The target is a corrinoid adenosyltransferase from Eubacteriales, possibly a single domain of it.

Target sequence: MKIYTKTGDRGTTSLANGISVSKSDDRIELLGTIDELNSQIGLAKVLAEPSLKEQLSHIQRNLMQIMAGVADPRNLDYRFSADETETLEEEIDRVEQSFPRVKDFVLYGGCEKSARLDVARAVARRAERRFRKVEQNYGADAKAMQYINRLSDYLYVCARYADYRVENGKSEKIQDQVVRNIMKELH

Starting minibinder sequence: SKEKYKKIIEDKVKIWRSTVKYLAKTYSPEAFRVLFKLATNRFERQARAVIREYRRERRREARRRRR

Here is the predicted structure of the unmutated complex.
């Protein structure tokens, strides 16, 4: 079988349930955006420490399940669990408690890790908007929508934690060196 | 004694580290970099003033012992 089929050249494509739709259909746009989100999380995962890497991999598997549910909404095996959102909320709380809350405007690009997480967050927010359009026109799995919404919050806090780690590490090293220099001068 | 002046400096270190922690919690990374440099410069000036006072005291003691 050729890798291309030419059926898409007519501006249509198929959902997993076999229904032919426009390539600009809201459901197709949503599937493409979640696929992009998964890819951006994968990019961020490359730089992640082992524990964050495992969390991001779990999120990627959840996104694949959400995509399956969008593509085949009658299949009950693809219904999303509220437990996954609750688990993510627990992780958000854990990360927020591990460093002080940022009070000022955030200028993205504080480090490579946070820059990648912030890009992924922007895509997650776009996926949320597309999901709401699908919900309005066709209905949608409310638990899957809630997960995407919460995911953008998770990516935000992880990015802020990465920035905090970079600045805290730098300032601590400088402080220690300044103290050593001052105490040497007291001699 | 040297221990008196060392204690004064150690107390200033504690205040300075607490200030830096507050700044890190309060400000964006870009603002923090500027404020951290300013707070560190202030601490260094204060600490060196204490060191200069210690050195003056040491010189006075040395002159008294030469009589």
């Amino acid at each position: 079988m050729k890798i291309y089929t030419k059926t898409g050249d007519r501006g249509t494509t198929s959902l997993a349930n076999g229904i032919s739709v426009s390539k600009s259909d809201d459901r197709i746009e949503l599937l493409g955006t979640i696929d992009e989100l998964n890819s951006q999380i994968g990019l961020a995962k490359v730089l992640a420490e082992p524990s964050l890497k495992e969390q991001l991999s779990h999120i990627q598997r959840n996104l694949m399940q959400i995509m399956a549910g969008v593509a085949d909404p009658r299949n009950l095996d693809y219904r999303f669990s509220a437990d996954e959102t609750e688990t993510l909320e627990e992780e958000i709380d854990r990360v927020e408690q591990s460093f002080p809350r940022v009070k000022d405007f955030v200028l993205y690009g504080g480090c490579e890790k946070s820059a990648r997480l912030d890009v992924a967050r922007a895509v997650a927010r776009r996926a949320e908007r597309r999901f709401r359009k699908v919900e309005q026109n066709y209905g949608a799995d409310a638990k899957a929508m809630q997960y995407i919404n919460r995911l953008s919050d998770y990516l935000y806090v992880c990015a802020r934690y990465a920035d905090y780690r970079v600045e805290n590490g730098k300032s601590e090293k400088i402080q220690d060196q300044v103290v050593r220099n001052i105490m040497k001068e007291l001699h | 004694s040297k221990e008196k002046y060392k204690k004064i400096i150690e107390d200033k270190v504690k205040i300075w580290r607490s200030t830096v922690k507050y700044l890190a919690k309060t400000y964006s990374p870009e603002a923090f970099r500027v404020l951290f440099k300013l707070a560190t410069n202030r601490f260094e000036r204060q600490a060196r003033a204490v060191i200069r006072e210690y050195r003056r005291e040491r010189r006075r003691e040395a002159r008294r012992r030469r009589r």

All structures and binding effects described here come from computation, and none from measurement.

Glu44Arg, placed in the starting design, which serves as the first reference, leaves predicted binding where it was. Either side chain rests against the target's Val178 from the binder's second helix. Reversing the charge makes little difference, probably because the contact uses the hydrocarbon stretch that glutamate and arginine share. The mutation is not kept.

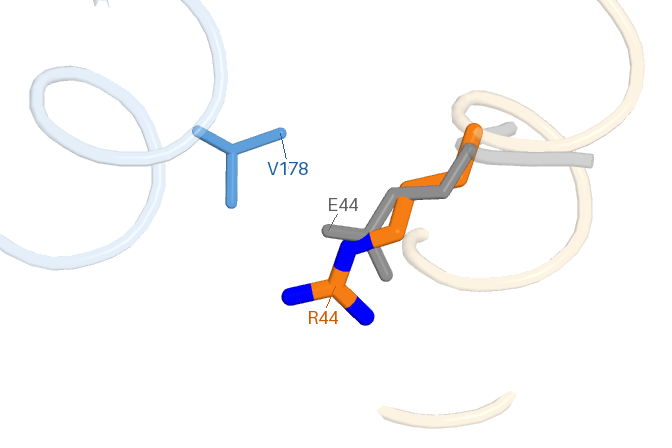
Glu44Arg beside target Val178, with the old side chain in gray, the new one in orange and target residues in blue. Here and below, any dashes link polar atoms that lie close in one sampled model; the text goes by what most predictions agree on, which may be fewer bonds.

The binder with Lys2Arg/Val13Pro/Phe43His is a far weaker predicted hit than the reference and is dropped. In the reference, Lys2 meets the target's Leu186 and hydrogen-bonds to its His187, while Val13 and Phe43 cover target Val179 and Val178, respectively. The variant cannot be placed reliably on the target. Proline in the middle of the first helix is a natural suspect, since it breaks backbone hydrogen bonding, but the mutations are not separated.

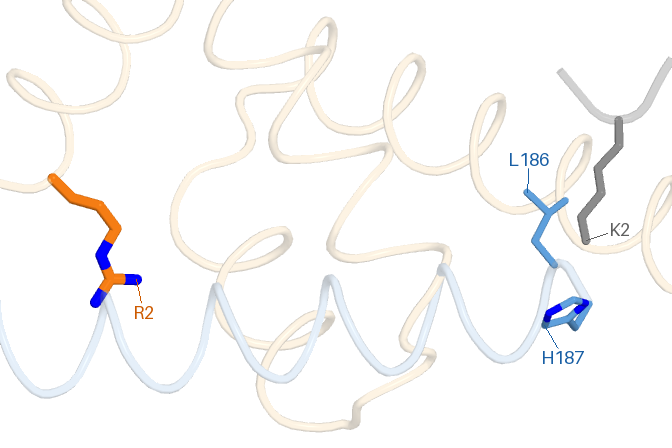
Lys2Arg near target Leu186 and His187, with the variant overlaid on the earlier design's pose.

For Lys25Asp, the computed result is parity with the reference. Lys25, at the end of the binder's first helix, lies against the target's Pro100. Aspartate keeps that contact and adds a hydrogen bond to target Tyr164. A carboxylate is a good partner for a tyrosine hydroxyl, yet the bond brings no clear benefit in this design, and the reference stands.

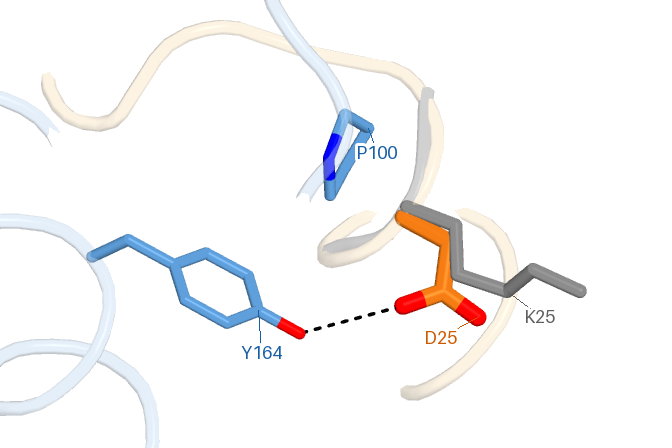
Lys25Asp with target Pro100 and Tyr164, the old binder overlaid on the new pose.

The predicted effect of Trp16Tyr is neutral for binding. In the first helix, tryptophan spans the target's Gln175 and Val178, whereas the smaller tyrosine reaches only Gln175. Binder Thr40 now meets Val178, Phe43 meets target Ile182, and Ser28 hydrogen-bonds to target Asp104. Binder Ile9 and Arg17 lose their packing against Ile182 and Gln175, respectively. The exchanges appear to balance, and Trp16 stays.

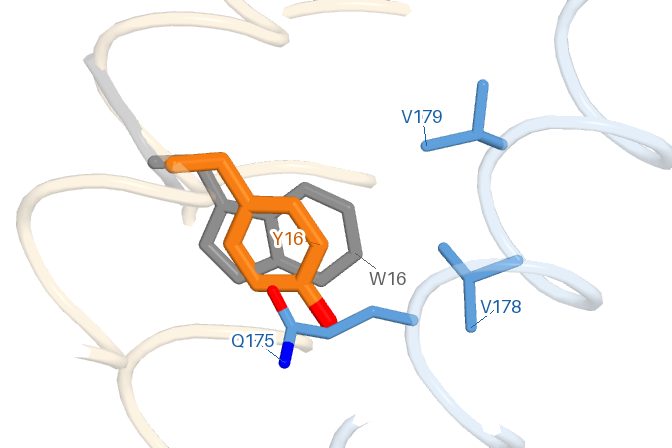
Trp16Tyr with target Gln175, Val178 and Val179, the old binder overlaid on the new pose.

Computed for Val13Ile/Ser28Asn/Arg48Gln: essentially unaltered binding. Ile13 covers the target's Val179 as valine does. In the binder's loop, Asn28 hydrogen-bonds to target Asp104, which serine only grazes. Gln48 replaces arginine's salt bridge to target Glu185 with a hydrogen bond and gives up contact with target Ile182. A gain in the loop may offset a loss at position 48, or each may matter little. None is kept.

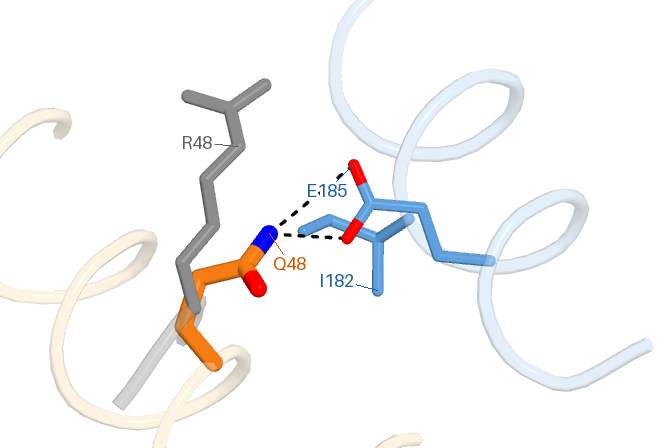
Arg48Gln beside target Ile182 and Glu185.

Trp16Tyr/Ala24Leu/Pro29Ile, introduced into the reference, shifts predicted binding favorably. Ala24 has no lasting contact with the target, but leucine reaches across to its Tyr164, Glu167 and Asn168. Ile29, at the start of the second helix, keeps proline's contact with target Glu167 and extends to Asp163. Tyr16 again gives up target Val178, which binder Thr40 picks up.

Since Trp16Tyr is neutral alone, the gain plausibly comes from the larger aliphatic side chains, which can cover the tyrosine ring and the carbon portions of polar target residues. Their separate shares are unknown. This design becomes the reference, with all three mutations carried forward.

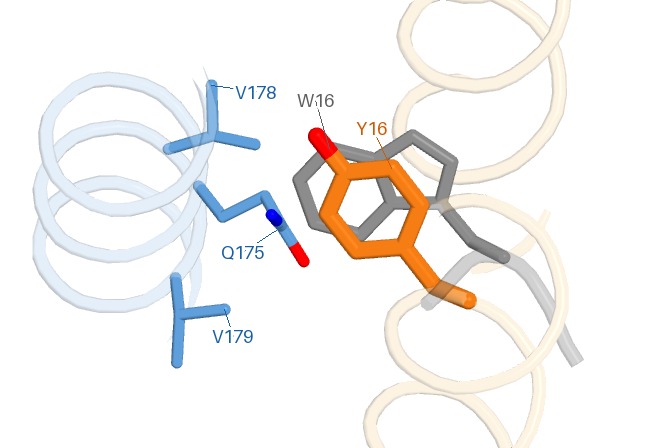
Trp16Tyr beside target Gln175, Val178 and Val179.

With Arg17His/Phe36Tyr/Tyr54Trp, the binder is a weaker predicted hit than the reference. His17 touches and hydrogen-bonds to the target's Gln175, but arginine's salt bridge to target Asp176 is gone. Tyr36 retains target Ser171 and Ile174 while losing phenylalanine's contact with Gln175. Trp54 meets target Leu186 just as tyrosine does. The lost charge pair and reduced ring packing are both plausible causes, and the design is set aside.

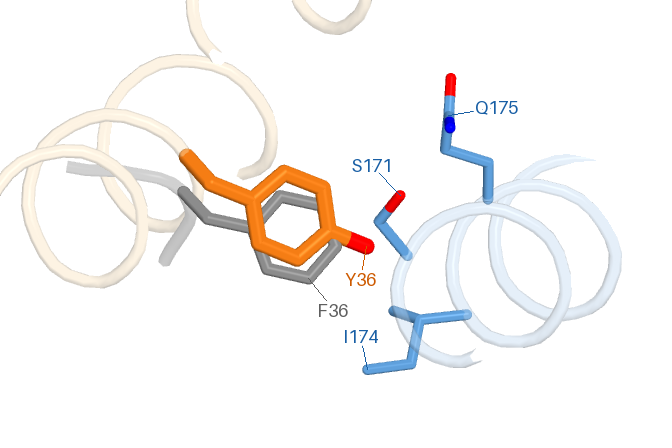
Phe36Tyr beside target Ser171, Ile174 and Gln175.

The Ile51Val variant comes out level with the reference in predicted binding. Valine is one carbon smaller but still reaches the target's Glu185 and Leu186 from the second helix. Nearby, binder Ile9 gains contact with target Ile182 as Phe43 loses it. The extra carbon appears dispensable, though removing it offers no advantage, so Ile51 remains.

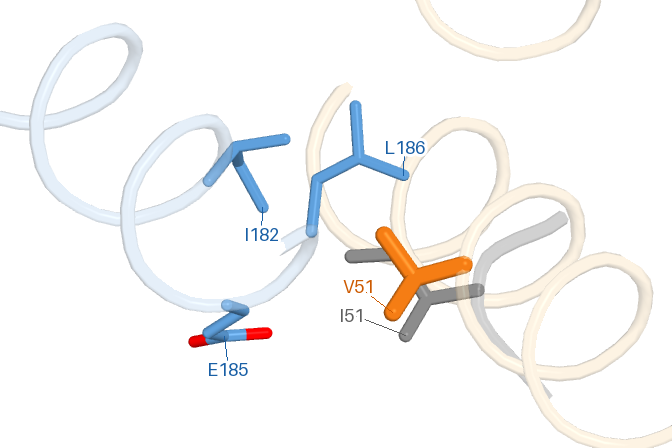
Ile51Val beside target Ile182, Glu185 and Leu186.

The modelled effect of Glu10Leu/Leu24Thr/Lys25Phe is unfavorable for binding. Leu10 only brushes the target's Met183, against which glutamate rests, and Phe25 simply preserves the contact with target Pro100. Thr24 keeps target Tyr164 but falls short of Glu167 and Asn168, and binder Arg33 also loses its packing against Glu167. Shortening residue 24 may undo part of the earlier gain, although the other mutations could contribute. The reference is unchanged.

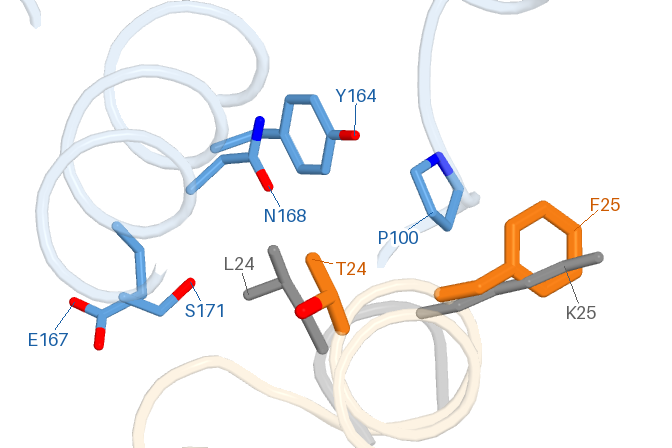
Leu24Thr and Lys25Phe with target Pro100, Tyr164, Glu167, Asn168 and Ser171.

Computed for Glu10Met/Val20Phe/Lys21Phe: weaker binding to the target. Met10 keeps the contact with the target's Met183. Phe20 extends valine's contact with target Gln175 to Asn168 and Ser171, while neither lysine nor phenylalanine at position 21 engages the target consistently. More contact is not necessarily better: a bulky ring may fit poorly against these polar residues, but the contacts alone do not explain the loss. The mutations are discarded.

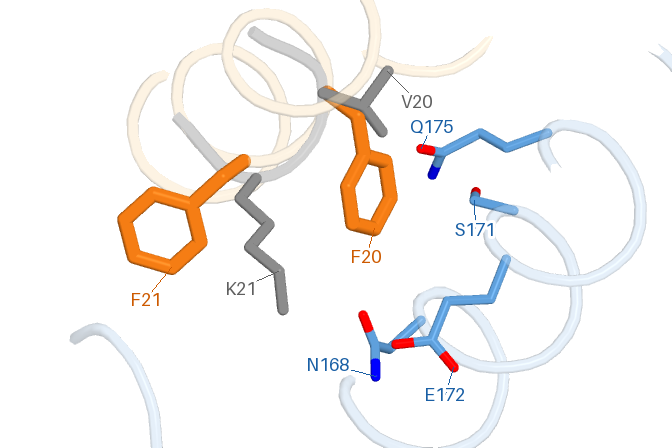
Val20Phe and Lys21Phe with target Asn168, Ser171, Glu172 and Gln175.

Lys25Asp, placed in the current reference, shifts predicted binding favorably. As before, aspartate stays against the target's Pro100 and hydrogen-bonds to its Tyr164. This time binder Lys21 also hydrogen-bonds to Tyr164, while a backbone hydrogen bond between binder Ser28 and target Asp104 is lost. The same mutation is neutral in the starting design, so its value depends on its surroundings. Perhaps Leu24, which also touches Tyr164, helps hold the ring where both polar partners can reach it. Asp25 is carried forward in the new reference.

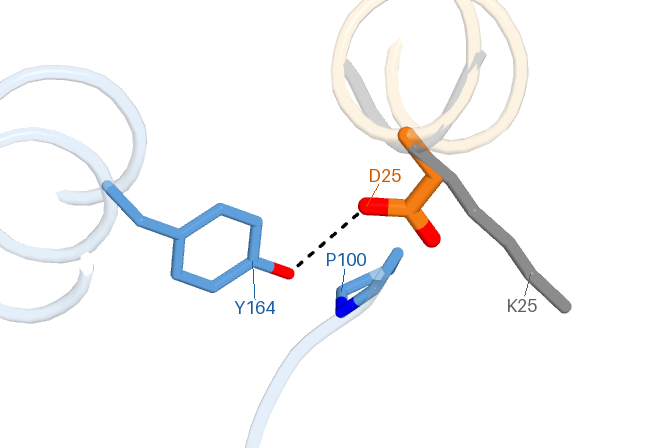
Lys25Asp with target Pro100 and Tyr164.

The binder with Tyr5Lys/Glu44Asp/Arg55Gln is a far weaker predicted hit than the reference, and no dependable bound arrangement emerges. In the reference, Tyr5 only skims the target's Leu186, Glu44 leans on target Val178, and Arg55 hydrogen-bonds to the backbone of target Glu185. The variant removes an aromatic ring and shortens the other two side chains, and aspartate is also a poorer helix former than glutamate. This design cannot show which matters most, and it is dropped.

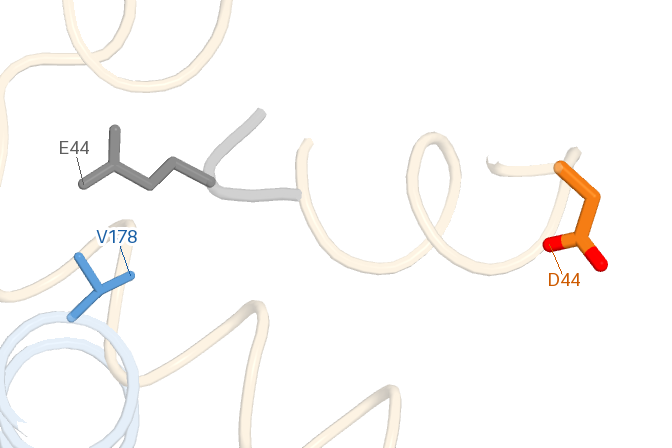
Glu44Asp near target Val178, with the variant overlaid on the earlier design's pose.

For Glu30Arg, predicted binding is on a par with the reference. Glu30, early in the second helix, makes only marginal contact with the target's Leu107, and arginine finds no regular partner. Binder Ser28 gains a hydrogen bond to target Asp104 without evident benefit. Position 30 seems too peripheral for its charge to count, and glutamate stays.

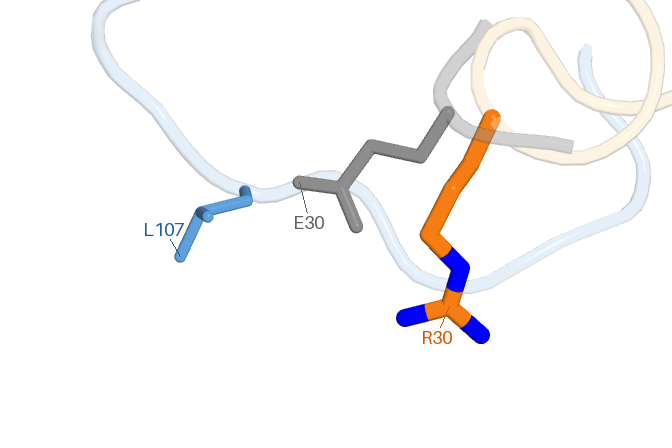
Glu30Arg near target Leu107.

The computed effect of Ile51Phe is neutral for binding. The ring meets the same target residues as isoleucine, Glu185 and Leu186. Binder Ile9 loses target Met183, and Arg55 loses its hydrogen bond to the Glu185 backbone. Together with the valine result, this suggests that position 51 accepts nonpolar side chains of quite different sizes. The reference is retained.

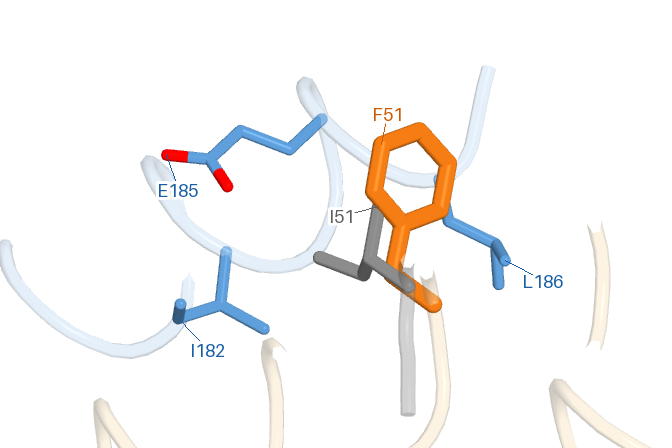
Ile51Phe beside target Ile182, Glu185 and Leu186.

Computed for Tyr5Ser: much weaker binding, with no trustworthy placement on the target. Tyr5, near the start of the first helix, has only a glancing contact with target Leu186, so the interface contacts do not account for a loss this large. The ring may instead stabilize the binder's own helices, supporting the residues that do grip the target. That would also fit the earlier loss with Tyr5Lys among the mutations. Tyr5 stays.

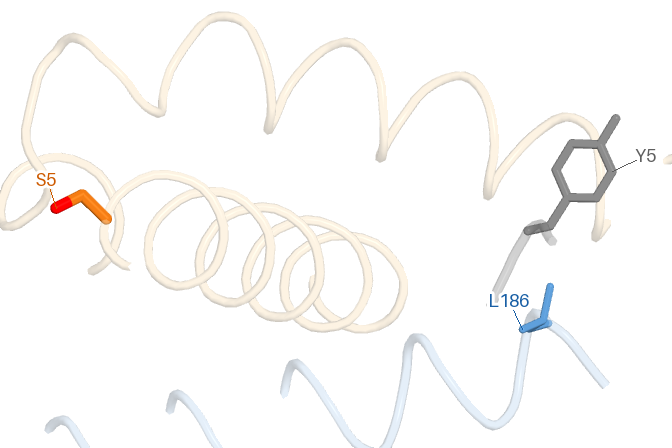
Tyr5Ser near target Leu186, with the variant overlaid on the earlier design's pose.

Lys6Arg/Ile29Pro/Phe36Ser leaves predicted binding about where the reference has it. Arg6 preserves the contact with the target's Leu186. Pro29 loses target Asp163 and hardly reaches Glu167, and Ser36 gives up phenylalanine's contacts with target Ser171, Ile174 and Gln175. A close approach between the positive charges of binder Arg33 and target Lys170 also disappears, which may offset the lost packing. Neither Ile29 nor Phe36 looks indispensable in this combination, but the reference keeps both.

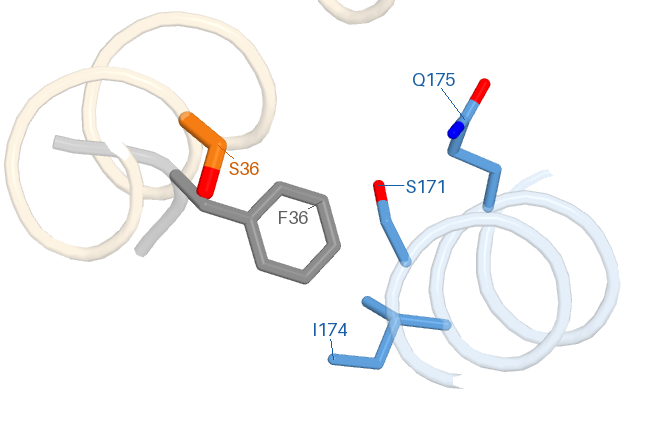
Phe36Ser beside target Ser171, Ile174 and Gln175.

The binder with Val13Thr is a stronger predicted hit than the reference. Threonine has nearly the shape of valine, with a hydroxyl replacing one methyl, and it keeps the contact with the target's Val179. No new hydrogen bond to the target appears, and binder Phe43 loses target Ile182, so the contacts leave the gain unexplained. The mutation is kept.

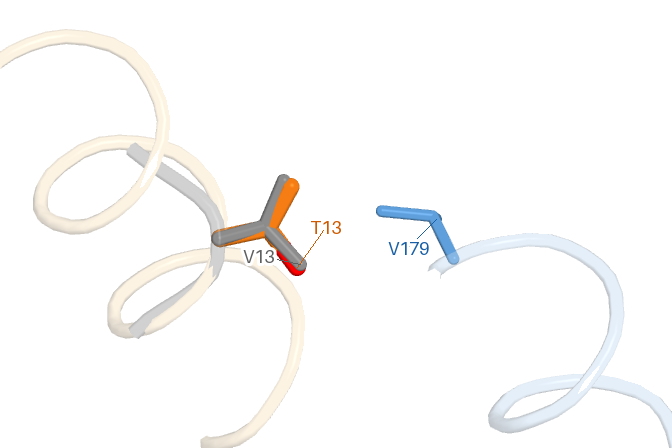
Val13Thr beside target Val179.

The best design overall carries Val13Thr/Trp16Tyr/Ala24Leu/Lys25Asp/Pro29Ile. It is predicted to bind far better than the starting design, and its interface is modelled with confidence.

Final sequence: SKEKYKKIIEDKTKIYRSTVKYLLDTYSIEAFRVLFKLATNRFERQARAVIREYRRERRREARRRRR

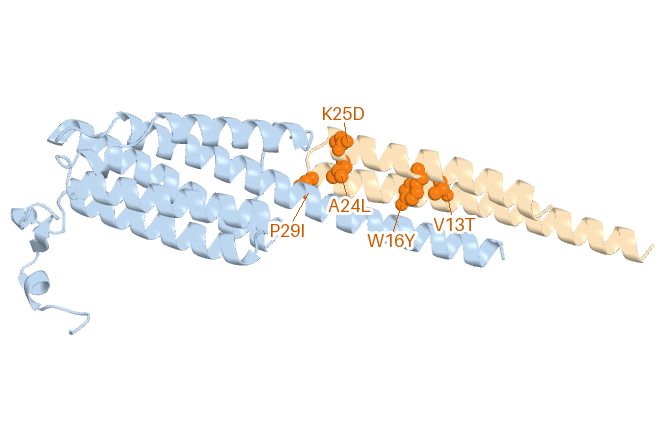
The whole final complex, with the target in pale blue, the binder in pale orange and the side chains that differ from the start as orange spheres.

The predictions favor a binder whose two helices follow the target's helical surface from Asp163 to Leu186. The target's nonpolar Val178, Val179, Ile182, Met183 and Leu186 are covered by binder residues including Ile9, Thr13, Phe43, Ala47, Ile51 and Tyr54. Position 13 does best with the small, branched threonine, while position 51 tolerates valine, isoleucine or phenylalanine. Around target Tyr164, the favored arrangement is leucine at binder position 24 for packing, with Asp25 and Lys21 supplying hydrogen bonds. Binder Arg17, Arg33 and Arg48 pair with target Asp176, Glu167 and Glu185, respectively, though glutamine at 48 is tolerated in one combination. Charge reversal at binder position 30 or 44 makes little difference.

Above all, the predictions argue against losing the binder's Tyr5, despite its faint contact with the target. With less certainty, because these mutations come only in groups, they also disfavor proline within the first helix, shortening Leu24, giving up the Arg17 salt bridge and placing bulky rings at binder positions 20 and 21.